A nanobody against an HPt domain-containing protein from Duganella

Target sequence: MSTAIYQAIDPAVLMRLAGDRSTFRVLAQTFMEHAPELFRQLVSALQRGDYAAIGRLSHSLKGMTTLVGADRLTAQLQALEVAARSQQPAETPELGRLFMQVLTEVTASVEDDSIAA

Starting nanobody, numbered sequentially rather than by an antibody scheme: QVQLQESGGGLVMTGGSLRLSCAVSGRTLRILAMAWFRQAPGKEREFVSGMNLVLDETYSADSVKDRFTISRDKTKNTVYLQMNSLKPEDTAVYYCAASRGYNYDAKPRPSLYRYWGQGTQVTVSS

The predicted pose of the binder on its target:
Amino acid sequence: MSTAIYQAIDPAVLMRLAGDRSTFRVLAQTFMEHAPELFRQLVSALQRGDYAAIGRLSHSLKGMTTLVGADRLTAQLQALEVAARSQQPAETPELGRLFMQVLTEVTASVEDDSIAA
Amino acid sequence: QVQLQESGGGLVMTGGSLRLSCAVSGRTLRILAMAWFRQAPGKEREFVSGMNLVLDETYSADSVKDRFTISRDKTKNTVYLQMNSLKPEDTAVYYCAASRGYNYDAKPRPSLYRYWGQGTQVTVSS
């Protein structure tokens, strides 16, 4: 049976790192506090064609999305990072949609007591 | 806890303008979207205008998109609804609503929003 609530992240990934619900909530809240600003900066860098910033911000955000098991978003950020290092554009038509889905699911996971170590 | 408080309702003449405010307090970090809904007597609550607070994207119901504009003041945690060219059919109680999530694929409806204000009455007279 699928819960359907976690289609863009895998909270088991973060739980294995965290070891308990209290630590899980702290790490998930850290994602909620920091990932949106990194993403807004990445969107701005994409709009400007600033490849150095795209590379740096994609790399930083990818570190966070890996921790929450956001495999599809992580893959898109990896592609952006690689393209930016070669000063090449990359197509990311679903980036905003996928980021918002990840963020929504991380937010929900903070209140989800069914996630256990 | 998130608390929402609407203000700015009242009586206005047809063709006039009004600006509604929704002050947001509490743990606002977890609010990803906000919207305005309205309910006329005997009718269902209907979507008016909404905003993705993470990316500052706005969207409105077709019936109002040329006349109503949603916006925010990031420094005051306040969302606004500017209503222009008001008609008697806009008469309703207007509600501010907030959600901890946002889904691009879902049409806005009341069940998507967890937090609600008490509502403010807007009355448009002939």

All structures and all verdicts on binding here came from computed predictions of the interface, not from measurements.

The first mutant was Leu29Asn in the nanobody's CDR1, where leucine rested against the target's Glu33. The substitution was predicted to be neutral, and the parent sequence stayed. Asparagine found no lasting partner, and the binder's Leu32 lost touch with target Thr104, so those contacts apparently mattered little in this pose.

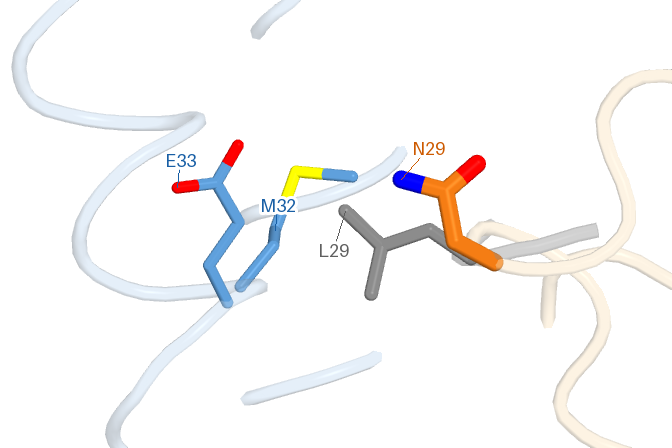
Leu29Asn near target Met32 and Glu33, with the old side chain gray, the new one orange and target residues blue. These views use one predicted model apiece and draw its polar contacts as dashes; some don't hold up in repeat predictions, and the text doesn't count them.

Leu55Ala changed a CDR2 residue that lay against target Phe39 and Met100. Predicted affinity was far lower, and the mutant could not be placed reliably on the target. A methyl group was probably too short to cover this hydrophobic patch.

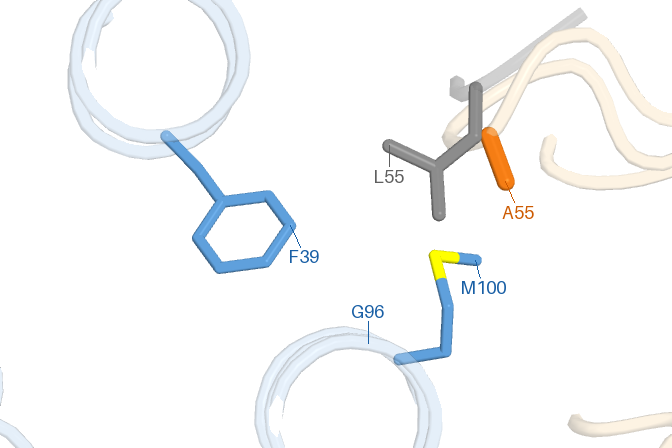
Leu55Ala, overlaid on the parent's pose, with target Phe39, Gly96 and Met100.

In CDR3, Arg100His replaced an arginine that formed a salt bridge with target Glu111. This mutant scored above the parent sequence and took its place. Histidine only grazed target Thr104 and Thr107, but the binder's Leu29 gained contacts with Val110 and Glu111, and its Arg30 with Pro36. The shorter side chain may have let CDR1 settle more closely, outweighing the lost bridge.

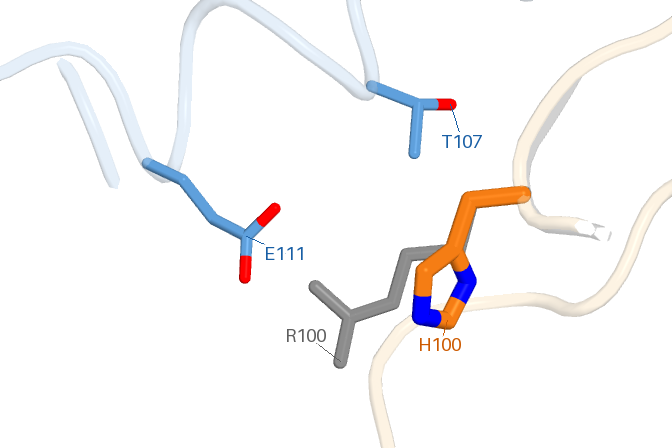
Arg100His with target Thr107 and Glu111.

Leu29Ala, Gly101Leu and Tyr102Leu came together. Leu29 now lay against target Met32, Thr107, Val110 and Glu111, while in CDR3 Gly101 brushed Thr104, and Tyr102 contacted Met100 and made a backbone hydrogen bond to Thr104. The combination was computed to be strongly unfavorable, with no dependable binding geometry. Lost packing or crowding at position 101 could have been responsible, but the effects could not be separated.

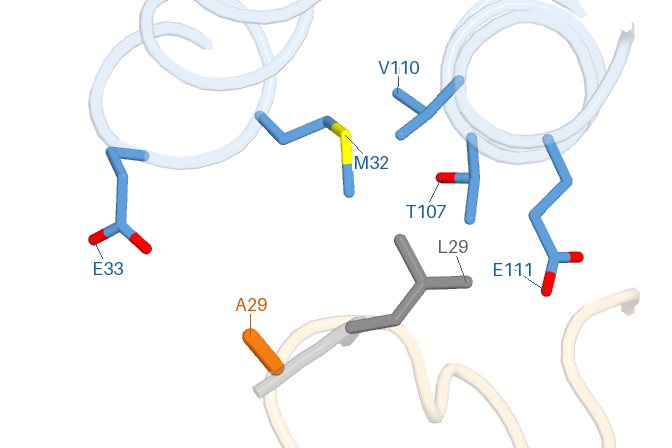
Leu29Ala, overlaid on the parent's pose, with target Met32, Glu33, Thr107, Val110 and Glu111.

Arg30Pro altered a CDR1 arginine that hydrogen-bonded to the backbone of target Met32, leaned on Pro36 and sat near the like charge of Arg40. The modelled interface improved greatly, and this became the parent sequence. Proline nestled against target Met32 and Thr107. Its compact, nonpolar ring probably suited that surface, and it may also have stiffened the loop and relieved the repulsion.

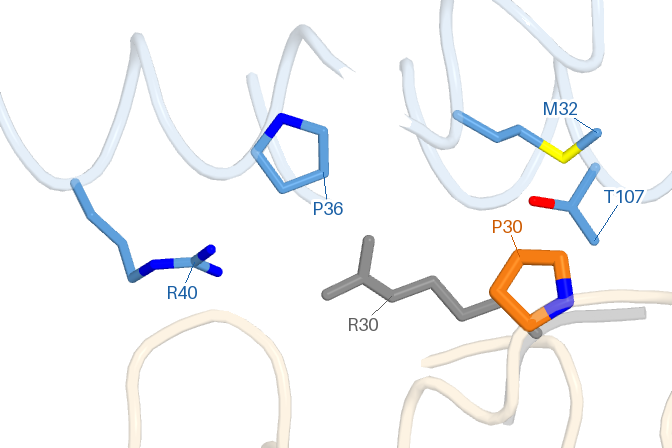
Arg30Pro with target Met32, Pro36, Arg40 and Thr107.

Lys107Tyr involved a CDR3 lysine with no persistent partner on the target. The substitution was predicted to be deleterious. Tyrosine found no partner either, so the contacts offered no explanation.

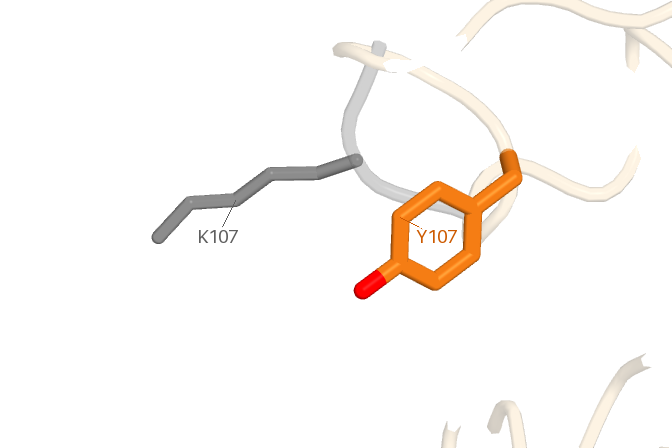
Lys107Tyr, with the old binder overlaid on the new pose and no target residue near enough to draw.

Next came Val54Leu in CDR2, where valine touched target Met100 and Leu103 and made a backbone hydrogen bond to Arg40. The mutant scored far below the parent sequence. Leucine reached Pro36, Phe39, Phe99 and Met100, but the hydrogen bond and the Leu103 contact disappeared, and the binder's Leu55 came away from Met100. The longer side chain seemed to displace a loop that already fitted well.

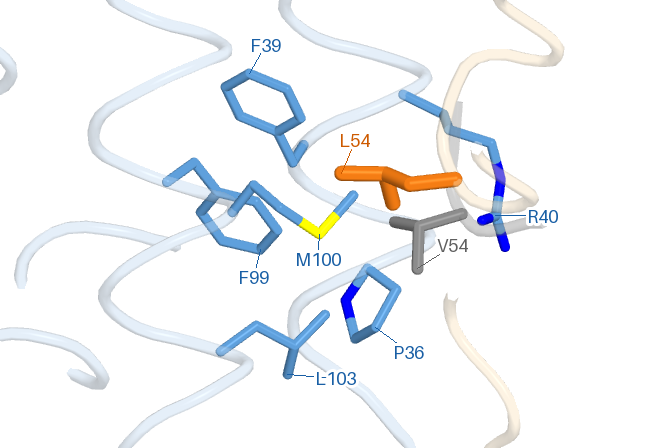
Val54Leu with target Pro36, Phe39, Arg40, Phe99, Met100 and Leu103.

Leu29Val returned to CDR1, where leucine was lodged against target Thr107, Val110 and Glu111. The modelled interface deteriorated sharply. Valine only skimmed Thr107 and Glu111, suggesting that it lacked the reach. Asparagine had been tolerated here, but that was before Leu29 had acquired these partners.

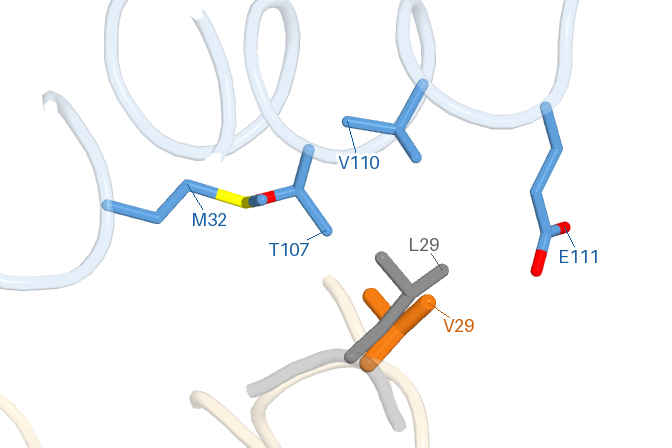
Leu29Val with target Met32, Thr107, Val110 and Glu111.

Gly101Asn, Asp105Gln and Arg114Phe were combined in CDR3. Gly101 lightly touched target Thr104, Asp105 formed a salt bridge with Arg97, and Arg114 formed one with Glu111. Predicted affinity was much lower, and no trustworthy arrangement of the complex emerged. Removing both charge pairs was a plausible cause, although the loss of glycine could also have contributed.

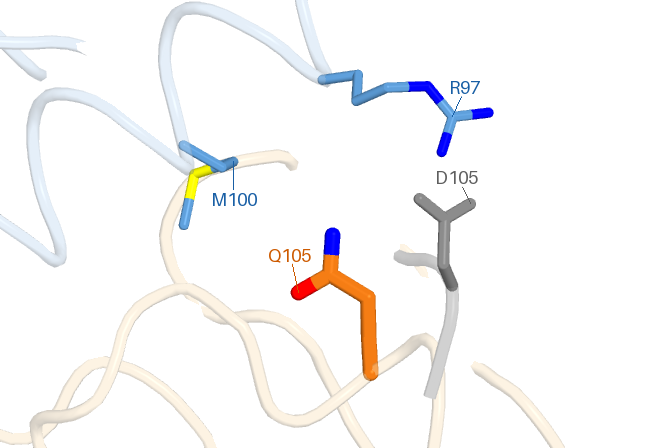
Asp105Gln, overlaid on the parent's pose, with target Arg97 and Met100.

Tyr104Trp enlarged a CDR3 ring that lay across target Gly96, Arg97 and Met100. It was computed to be highly unfavorable. Tryptophan kept the same partners, so the contacts did not account for the drop; perhaps the bulkier ring fitted them less well.

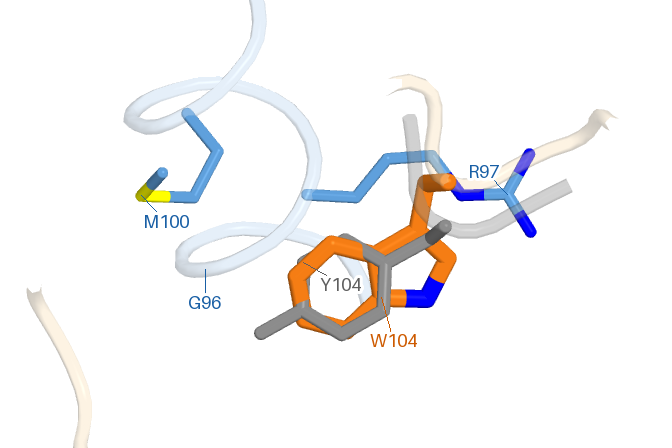
Tyr104Trp with target Gly96, Arg97 and Met100.

With Leu32Pro, the change fell on a CDR1 leucine that sat against target Met100 and Leu103. This was predicted to be severely deleterious, and the mutant's position on the target was left uncertain. Proline has less reach and no backbone amide hydrogen, so it may have both uncovered the hydrophobic surface and distorted the loop.

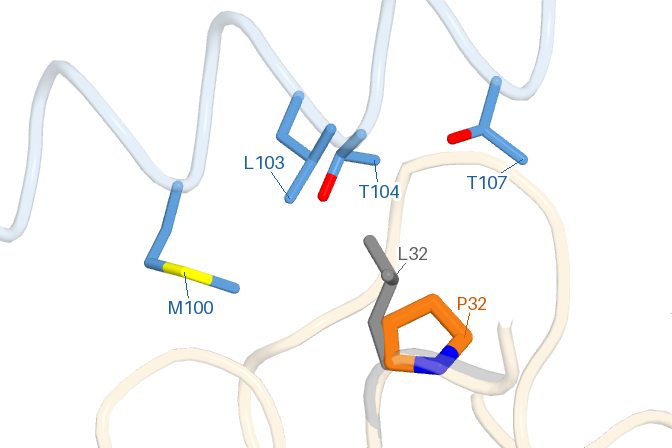
Leu32Pro, overlaid on the parent's pose, with target Met100, Leu103, Thr104 and Thr107.

Arg114Lys kept the positive charge of the CDR3 residue paired with target Glu111. The mutant scored below the parent sequence. Lysine held no stable contact, which suggested that the bridge depended on arginine's length and broad guanidinium group as well as its charge.

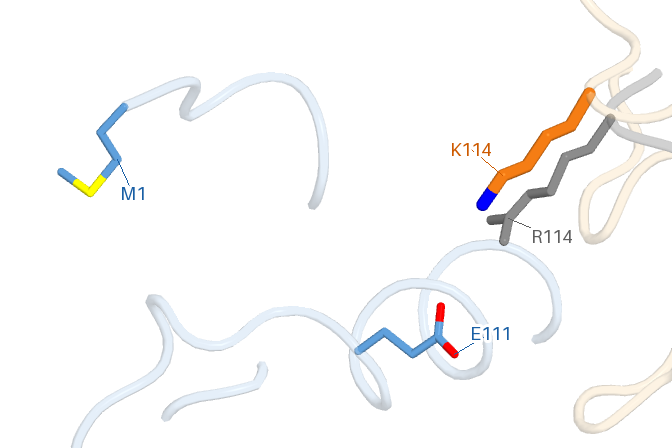
Arg114Lys with target Met1 and Glu111.

Leu55Phe put an aromatic ring in place of the CDR2 leucine touching target Phe39 and Met100. Predicted affinity was lower. Phenylalanine kept both partners and added Arg40 and Phe99, and the binder's Lys74 was no longer near the like charge of Arg40. These apparent gains did not explain the result, but with alanine also disfavored, the site seemed to prefer leucine's size and shape.

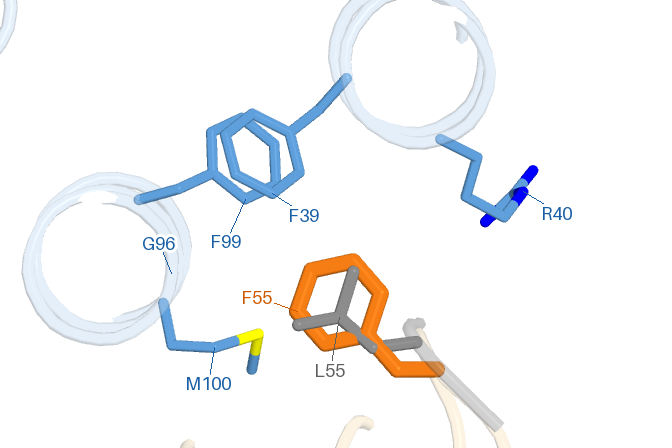
Leu55Phe with target Phe39, Arg40, Gly96, Phe99 and Met100.

Pro30Glu replaced the CDR1 proline resting on target Met32 and Thr107. The modelled interface deteriorated badly, to the point that no convincing placement was found. Arginine and glutamate had now both fared far worse than proline, so a small, rigid, nonpolar residue probably mattered more than the sign of the charge.

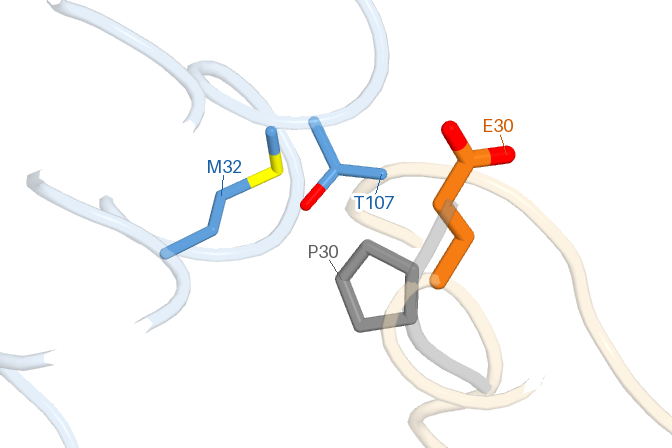
Pro30Glu, overlaid on the parent's pose, with target Met32 and Thr107.

Asn103Asp, Ala106Thr and Pro108Tyr changed CDR3 residues that had no sustained contact with the target. Together they were predicted to be beneficial, and all were carried into the parent sequence. The new residues made no sustained contact either. An effect on loop shape or overall charge was conceivable, but the contacts gave no reason, and no single substitution could be credited.

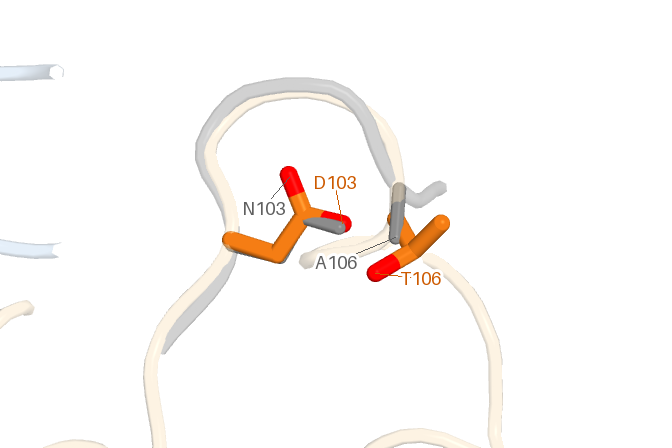
Asn103Asp and Ala106Thr, with no target residue near enough to draw.

Tyr104Phe removed the hydroxyl from the CDR3 ring covering target Gly96, Arg97 and Met100. This was computed to be unfavorable. The partners were again unchanged and did not explain the loss. Taken with the tryptophan mutant, it hinted that both tyrosine's ring size and its polar tip were useful.

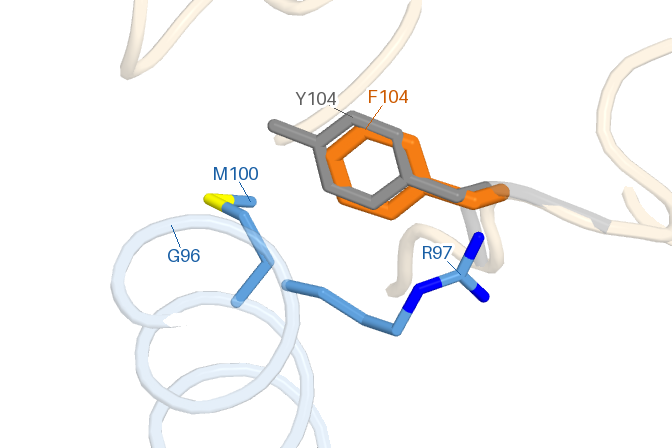
Tyr104Phe with target Gly96, Arg97 and Met100.

Gly101Ala, Tyr102Phe and Arg114Leu were made together in CDR3. Gly101 grazed target Thr104, Tyr102 contacted Met100 with a backbone hydrogen bond to Thr104, and Arg114 paired with Glu111. The mutant scored below the parent sequence. Alanine and phenylalanine preserved the earlier contacts, whereas leucine made none that lasted. The missing salt bridge was the likeliest cause, in line with Arg114Lys, though it was not isolated here.

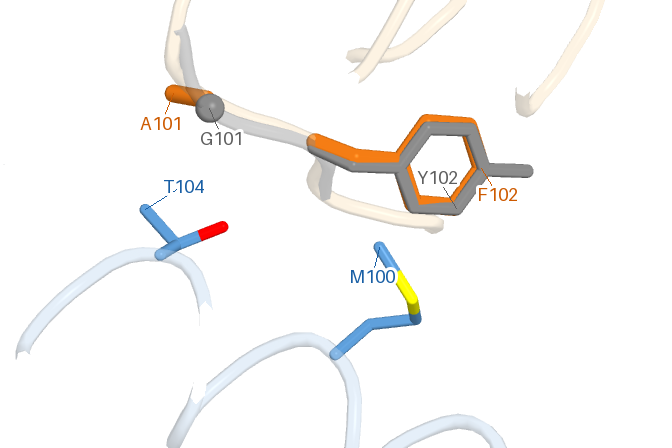
Tyr102Phe and Gly101Ala with target Met100 and Thr104.

The best design overall carried Arg30Pro, Arg100His, Asn103Asp, Ala106Thr and Pro108Tyr. Its predicted affinity was far higher than that of the starting nanobody, and its interface was modelled with confidence.

Final sequence: QVQLQESGGGLVMTGGSLRLSCAVSGRTLPILAMAWFRQAPGKEREFVSGMNLVLDETYSADSVKDRFTISRDKTKNTVYLQMNSLKPEDTAVYYCAASHGYDYDTKYRPSLYRYWGQGTQVTVSS

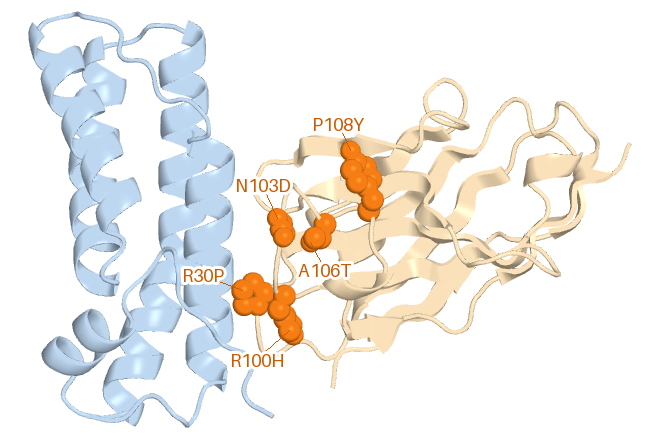
The final complex, with the target pale blue, the binder pale orange and side chains that differ from the start as orange spheres.

The predictions favored a binder that surrounded the target's Met100, and its helical neighbors Phe39 and Leu103, with closely fitted hydrophobic side chains: leucine at binder positions 32 and 55, valine at 54 and tyrosine at 104. Asn52 and Tyr102 completed that cluster, and backbone hydrogen bonds linked Val54 to target Arg40 and Tyr102 to target Thr104. In CDR1, they favored proline at 30 against target Met32 and Thr107, and a full-length leucine at 29 reaching Val110. Target Glu111 was best served by arginine at binder position 114, with histidine preferred to arginine at 100. Asp105 paired with target Arg97, although its value was never tested alone.

The changes to avoid, by these predictions, were shortening the well-seated leucines, adding bulk at binder positions 54, 55 or 104, removing the hydroxyl of Tyr104, placing a charged residue at 30 or proline at 32, and giving up Arg114. On this surface, the models rewarded a close fit more than a longer list of contacts.